The target is a bacterial HEPN domain-containing protein, with this sequence: MTAKRITTRKIERTKYVVYLKKAEEFYYTMLEAKNEKRWNAVGLNAIHCAISACDAVLVFHLGLRSSGDDHSDAADLLSTVSNIQDIKQKSKTLANILSKKNLVEYEDRDFLENEAETLIKLTTRFFDWVKSKIGT

The starting nanobody, numbered sequentially rather than by an antibody scheme, is: QVQLVESGGGLVQAGGSLRLSCAASGSVSRILAVGWYRQAPGKQRDFLAVINSADITNYADSVKGRFTISRDNAKNTAYLQMNSLKVEDTAVYYCAAFVSEQDIREYWGQGTQVTVSS

Structure prediction before any mutation:
């Protein structure tokens, strides 16, 4: 058996601020959607907040991000950043968030309120952690 | 708009030290992060160090322990203290700033030459 290879793309480390700004925009849009009980929109914005927040950490610390079609690779790549406390726990949180992507984006049913509330909680915890490590 | 001007480059003997400055003017309150880079002849530009507005820093492995990035908010200036310089540190050094405007804009200085002689 061979180890899984993660395709990456080099990004200038100072550009991490672009990804952090995107995460903030998705985060606040998620909260607006929650207030309007738009659970599909909550799910979409939670997923993209988490992806962008992860990319901000990866770019800041490694100068790269995952570039493959499988966004779960971002969680695996995040787990390799060895100088951040709690990285293993937060990578699992990210993986849990991203496991809902197909349900949110492609399933032929609505994302449910209880599913959205769980995702809001996970995404808020993950994004707060990211801001504590690289926030401006 | 932000303008960046590097200074402090020059000729130094191996083992010596230099401090580079990156002075920012214009819309400086919106700067989110400043980075230092270098480009040696015939090579791609290399990242060296970054500092953000919360003073969180990160360094390339090749310079960790020898180079220190810092900033002085009152002077709107970022610094790169370079110690234990080697001939392979010879390059043009650039600073870059990422600035929050309608979107995030990047600005680069003109560069300052650092030459390390043996």
């Amino acid at each position: 058996m061979t180890a899984k290879r993660i395709t990456t793309r080099k990004i200038e480390r100072t550009k991490y601020v672009v990804y952090l700004k995107k995460a903030e925009e998705f985060y606040y849009t998620m909260l607006e959607a929650k207030n309007e009980k738009r659970w599909n929109a909550v799910g979409l914005n939670a997923i993209h907040c988490a992806i962008s927040a992860c990319d901000a950490v990866l770019v800041f610390h490694l100068g790269l991000r995952s570039s493959g079609d499988d966004h779960s690779d971002a969680a695996d790549l995040l787990s390799t950043v060895s100088n951040i406390q709690d990285i293993k726990q937060k990578s699992k949180t990210l993986a849990n968030i991203l496991s809902k992507k197909n349900l949110v984006e492609y399933e032929d049913r609505d994302f449910l309120e209880n599913e959205a509330e769980t995702l809001i909680k996970l995404t808020t915890r993950f994004f707060d952690w990211v801001k504590s490590k690289i926030g401006t | 708009q932000v303008q960046l001007v590097e200074s402090g480059g020059g000729l130094v003997q191996a083992g010596g030290s230099l401090r580079l400055s990156c002075a920012a003017s214009g819309s400086v309150s919106r700067i989110l992060a400043v980075g230092w880079y270098r480009q040696a002849p015939g090579k791609q530009r290399d990242f060296l160090a970054v500092i953000n507005s919360a003073d969180i820093t990160n360094y390339a492995d090749s310079v960790k322990g020898r180079f220190t990035i810092s900033r002085d908010n009152a002077k709107n200036t970022a610094y790169l203290q370079m110690n234990s310089l080697k001939v392979e540190d010879t390059a043009v050094y650039y600073c870059a700033a990422f600035v929050s405007e309608q979107d995030i804009r990047e600005y680069w200085g003109q560069g300052t030459q650092v030459t390390v002689s043996s």

Every structure here, and every gain, loss or neutral effect, is computed rather than measured.

## Candidate 1: A33V

The binder's A33, in CDR1, only grazes target Y16 and V17. Against the target, the A33V variant is predicted to perform better than the starting design. It becomes the parent sequence, on which edits are made until a better design replaces it.

V33 rests against target T14, Y16 and V17, so its extra methyl groups probably fill space that alanine leaves empty. Elsewhere, binder E106 now lies near target E12, another negative charge.

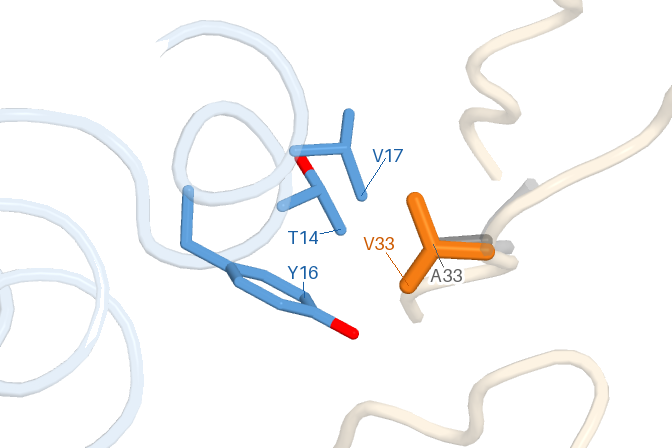
A33V with target T14, Y16 and V17, showing the old side chain in gray, the new one in orange and target residues in blue. Throughout, dashed lines are the polar contacts of just the one model drawn; the text counts only contacts that most of the models share.

## Candidate 2: V33I

V33I adds a carbon to the valine lying against target T14, Y16 and V17. Per the model, this probably impairs recognition, and V33 stays.

I33 trades target V17 for F60, while binder N52 loses its contacts with target G135 and T136. The longer side chain may nudge neighboring CDR2 out of place.

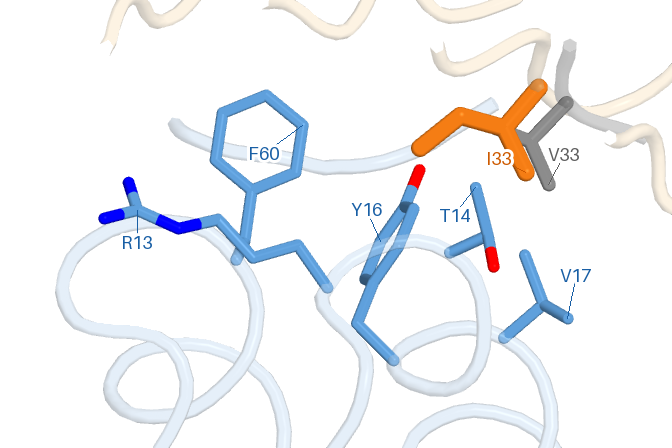
V33I with target R13, T14, Y16, V17 and F60.

## Candidate 3: S53Y

In CDR2, binder S53 hydrogen-bonds to the backbone of T136, the target's last residue. Computed binding for S53Y is essentially unaltered, so the parent sequence stands.

Y53 gives up that bond and only brushes T136. Nearby packing thins, while binder F98 gains contact with target V18. The serine's bond appears dispensable.

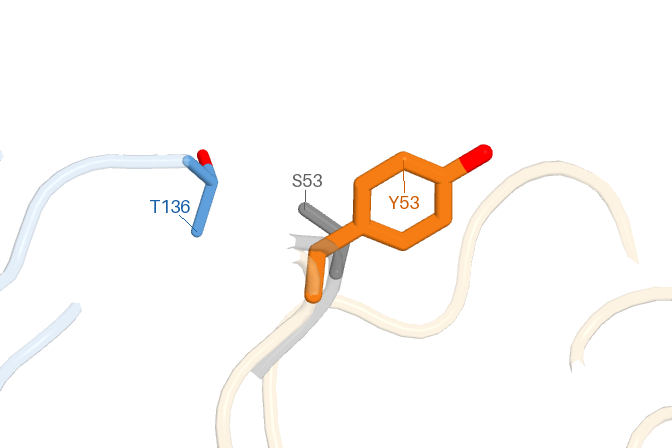
S53Y with target T136.

## Candidate 4: N52L

Binder N52, also in CDR2, hydrogen-bonds to target Y16 and the backbone of I134 and G135, and lies against T136. The N52L variant is predicted to perform far worse than the parent sequence and is dropped.

No reliable bound arrangement emerges, so new contacts cannot be read. Leucine is close to asparagine in size, but its side chain cannot hydrogen-bond, which probably leaves the target's polar groups without a partner.

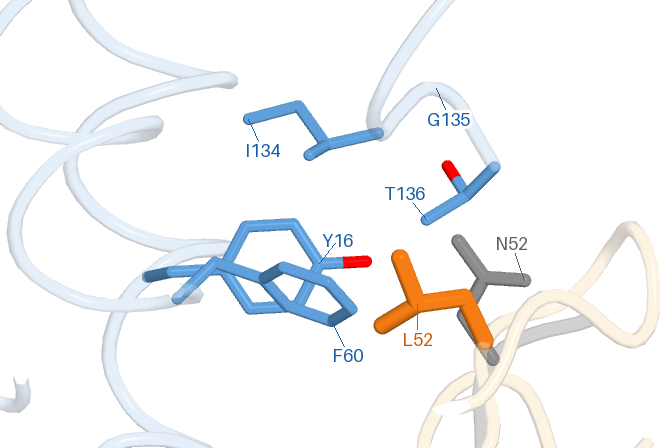
N52L laid onto the parent's pose, with target Y16, F60, I134, G135 and T136.

## Candidate 5: V33R

V33R puts a long, positive side chain where valine meets target T14, Y16 and V17. Per the model, recognition probably suffers severely, and V33 is kept.

The binder cannot be placed with confidence. A site that disfavors even isoleucine likely has no room for arginine, and burying a charge is costly.

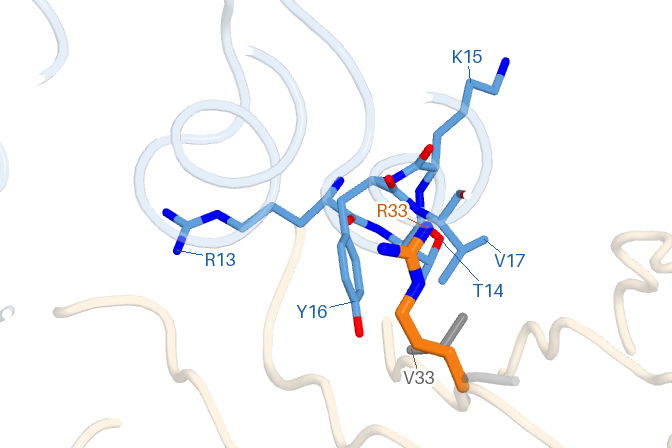
V33R laid onto the parent's pose, with target R13 through V17.

## Candidate 6: E106L

Binder E106, in CDR3, forms a salt bridge with target K15 in the starting design, but in the parent sequence it sits near the like-charged E12. E106L removes its charge. Computed binding is far weaker, and the edit is discarded.

The complex is too uncertain to interpret. Any relief from repulsion seems outweighed by losing a polar group suited to the surface around K15.

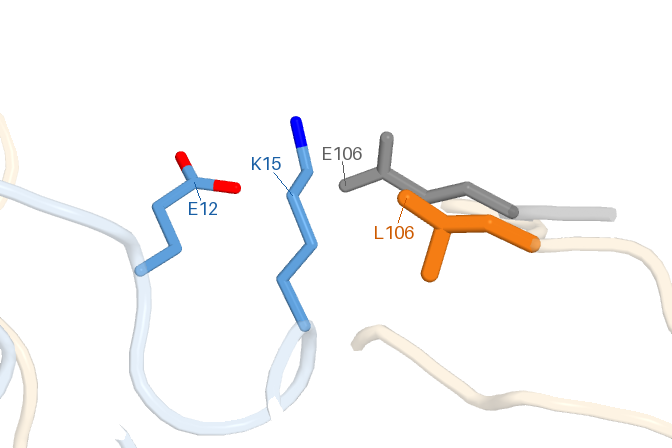
E106L laid onto the parent's pose, with target E12 and K15.

## Candidate 7: N52Q

N52Q keeps the amide that bonds to target Y16 and the I134 and G135 backbone, but moves it one carbon farther out. This variant is predicted to fare far worse than the parent sequence, so N52 remains.

The model finds no convincing placement. Together with N52L, this suggests that the site needs both hydrogen bonding and asparagine's particular reach.

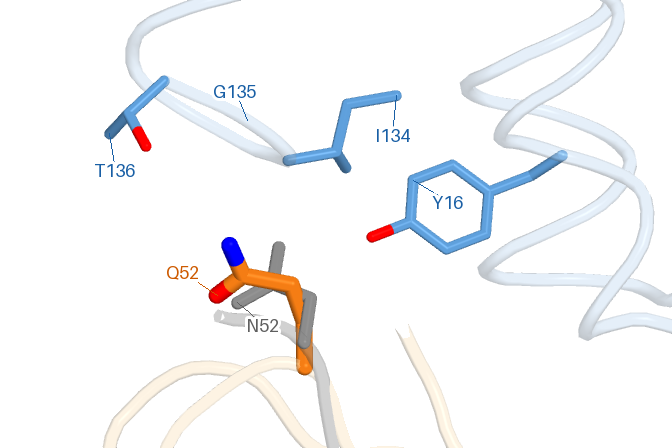
N52Q with target Y16, I134, G135 and T136.

## Candidate 8: L32T/N52A/I104V

These edits shorten side chains in each binder loop. L32 in CDR1 touches target V17, N52 bonds to Y16, I134 and G135, and I104 in CDR3 covers V17, V18 and K21. Per the model, L32T/N52A/I104V probably impairs recognition greatly, and none is carried forward.

There is no trustworthy structure to inspect. Losing N52 is a plausible cause, given the other edits there, but the effects cannot be separated.

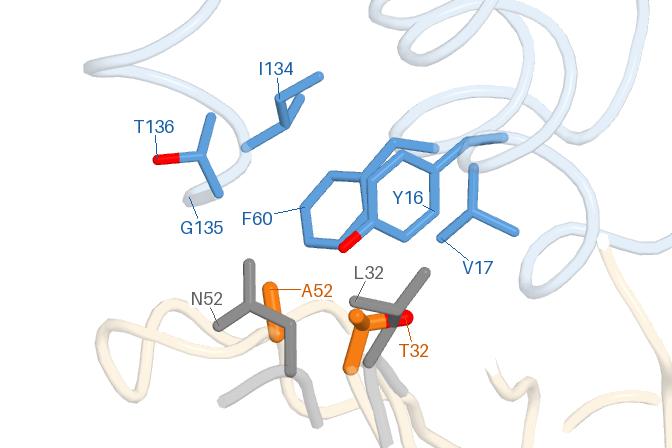
N52A and L32T with target Y16, V17, F60, I134, G135 and T136.

## Candidate 9: S53F

S53F replaces the serine bonded to the target's T136 backbone with a nonpolar aromatic residue. Binding is computed to be about the same, and S53 stays.

F53 leans on T136, binder F98 picks up target V18, and binder V50 loses target T14. As with tyrosine, the ring probably finds room at the target's chain end without adding any net benefit.

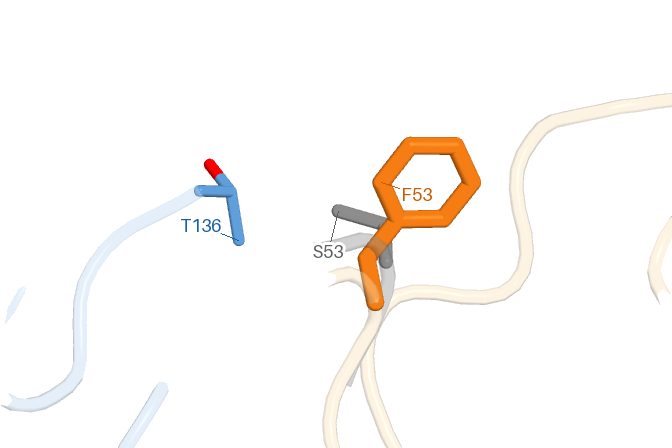
S53F with target T136.

## Candidate 10: A54K/T57F/F98N

In the binder's CDR2, A54 and T57 make only glancing contact with target G135 and F60, respectively. In CDR3, F98 lies across target T14, K15 and V17. The A54K/T57F/F98N variant is predicted to outperform the parent sequence and takes its place.

K54 settles against target T136, F57 still hardly reaches F60, and N98 retains only V17. Binder E106 now hydrogen-bonds to T14 and regains its salt bridge with K15, although binder Y37 and V50 lose packing against T14. Removing the ring at 98 may give E106 better access, but no single edit can be credited.

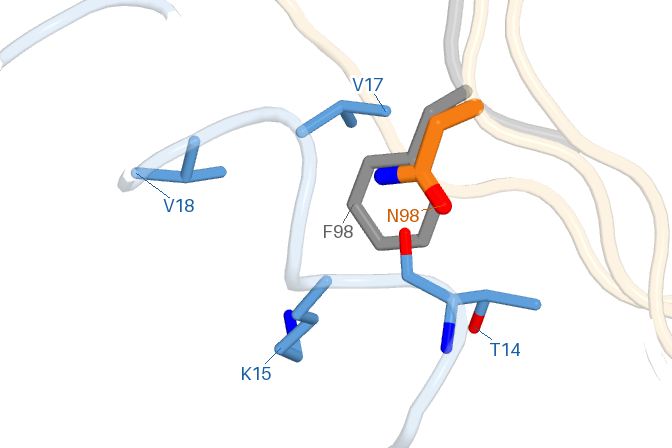
F98N with target T14, K15, V17 and V18.

## Candidate 11: V50T

Binder V50, in CDR2, sits against target F60, and V50T swaps a methyl for a hydroxyl. Per the model, this probably leaves recognition intact, and the parent sequence keeps V50.

T50 only skims target R13, T14 and F60, while binder Y37 recovers its packing against T14. The loss and gain may cancel.

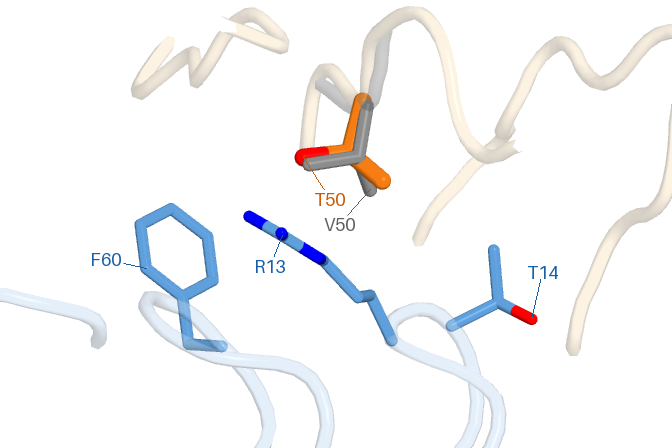
V50T with target R13, T14 and F60.

## Candidate 12: V34T

V34T makes the same swap in CDR1, where binder V34 scarcely contacts target T14. Computed binding is tighter, and the edit joins the parent sequence.

T34 itself remains marginal to the interface, but binder N98 gains a hydrogen bond to the T14 backbone. The benefit is probably indirect, perhaps a small adjustment in how CDR1 and CDR3 sit together.

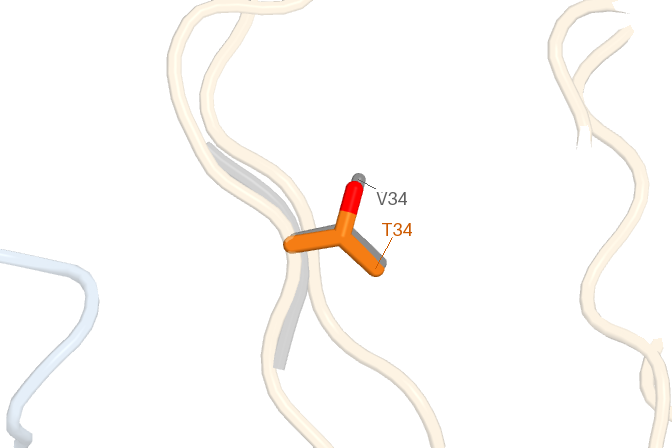
V34T, with no target residue close enough to be drawn.

## Candidate 13: I104Y

Binder I104 lies along a target helix, touching V17, V18 and K21. The I104Y variant is predicted to perform on par with the parent sequence and is not adopted.

Y104 keeps V17 and K21 but loses V18, and the salt bridge from binder E106 to target K15 disappears. The position seems to accommodate a ring, though the contacts do not show what offsets these losses.

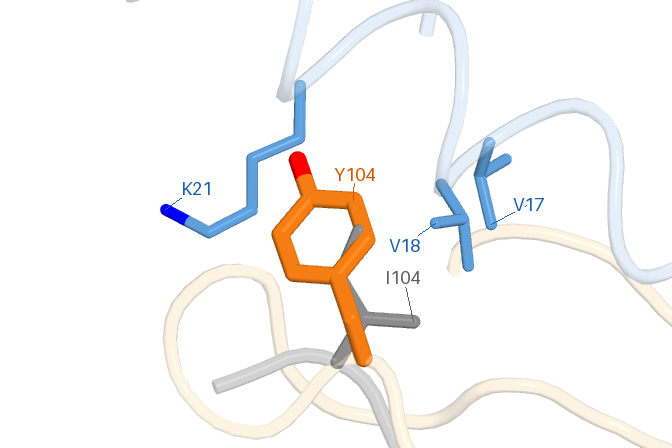
I104Y with target V17, V18 and K21.

## Candidate 14: V33Q

V33Q brings a neutral, polar side chain to valine's place against target T14, Y16 and V17. Per the model, recognition is probably much poorer, so V33 is retained.

No dependable complex is obtained. Like isoleucine and arginine, glutamine is longer than valine, which supports the idea of a tight space best filled by a small nonpolar group.

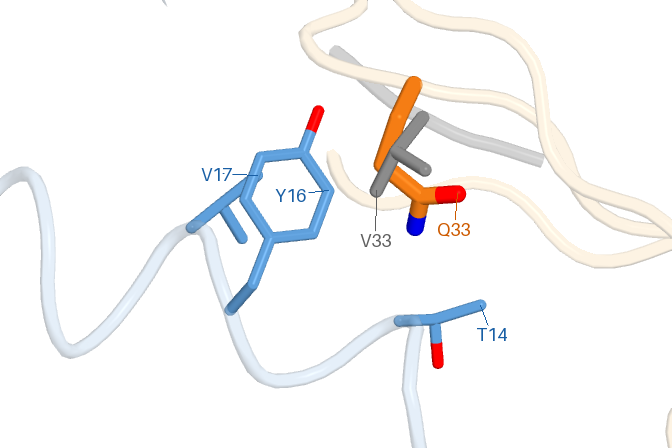
V33Q with target T14, Y16 and V17.

## Candidate 15: G35I

Binder G35, in CDR1, is just within reach of target T14, and G35I gives it a branched side chain. Computed binding is much weaker, and glycine stays.

I35 presses on target R13 and the binder shifts. Its L32 and V33 lose target V17, and its Y37 loses a bond to the T14 backbone. Glycine probably leaves the clearance needed for close approach.

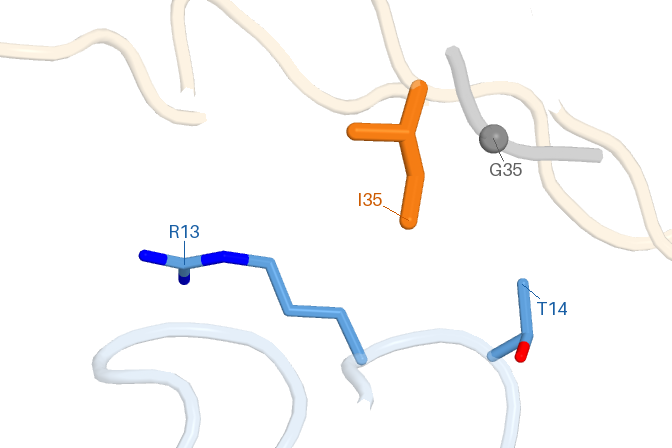
G35I with target R13 and T14.

## Candidate 16: S53H

S53H places a polar ring where serine bonds to the target's T136 backbone. The variant is predicted to perform worse than the parent sequence and is set aside.

H53 keeps that bond and adds packing against T136, so its own contacts do not explain the result. Farther away, binder Y37 and N98 lose their bonds to the target's T14 backbone, and binder N58 loses packing against F60. These losses may outweigh new bonds from Y37 to target E12 and from N58 to target R13 and the F60 backbone.

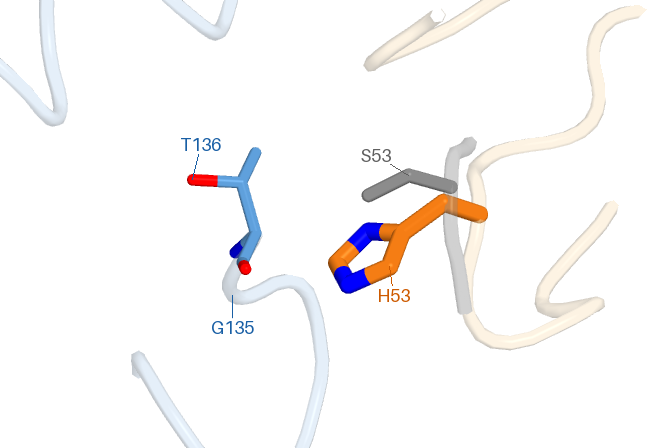
S53H with target G135 and T136.

## Candidate 17: E106W

Binder E106 now hydrogen-bonds to target T14 and lies against K15, forming a salt bridge. Per the model, E106W probably damages recognition badly, and E106 is kept.

The bound position is unresolved. Tryptophan, like leucine, cannot pair with lysine's charge, and its bulk may add crowding.

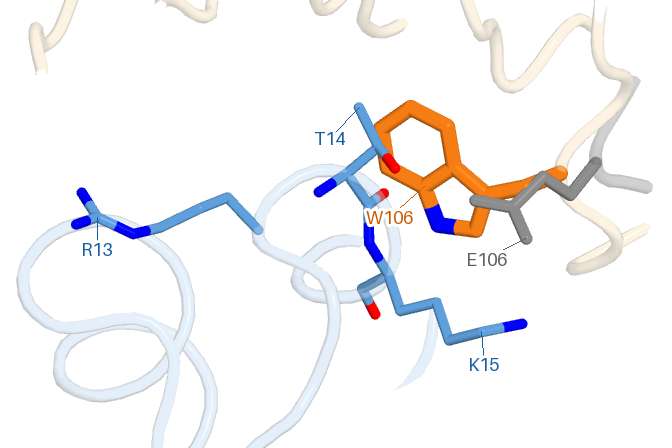
E106W laid onto the parent's pose, with target R13, T14 and K15.

## The resulting design and the target's preferences

The best design is candidate 12, which carries A33V/V34T/A54K/T57F/F98N. It has a confidently modelled interface and is predicted to perform far better than the start. Its sequence is: QVQLVESGGGLVQAGGSLRLSCAASGSVSRILVTGWYRQAPGKQRDFLAVINSKDIFNYADSVKGRFTISRDNAKNTAYLQMNSLKVEDTAVYYCAANVSEQDIREYWGQGTQVTVSS

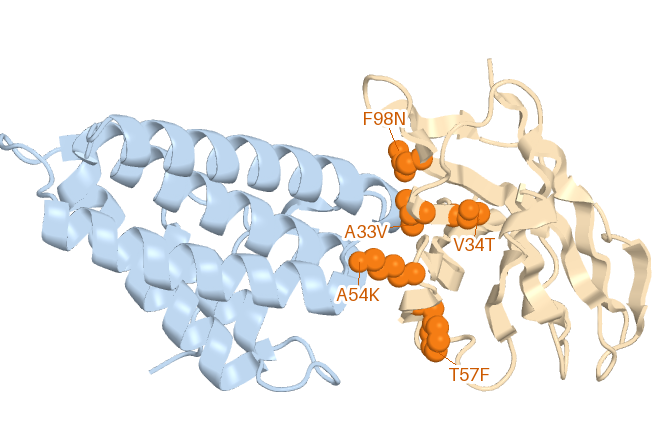
The whole final complex, with the target pale blue, the binder pale orange and side chains that differ from the start as orange spheres.

The predictions favor a binder that holds both the target's E12 to K21 stretch and the patch formed by F60 and the chain end. Against target T14, Y16 and V17, they favor a compact, nonpolar valine at binder position 33, with L32 and I104 also covering V17. Polar partners complete this side: binder E106 pairs with target K15, and binder Y37 and N98 bond to the T14 backbone. T34 seems to help indirectly, while N98 is supported only in combination with K54 and F57.

On the other patch, the predictions strongly favor asparagine at binder position 52, bridging target Y16 and the backbone of I134 and G135. Binder V50, I56 and N58 gather around target F60. Threonine at binder position 50, phenylalanine or tyrosine at 53 and tyrosine at 104 are tolerated without predicted gain.

The predictions argue against side chains longer than valine at 33, bulk at 35, histidine at 53, hydrophobic replacements for E106, and even a conservative edit of N52.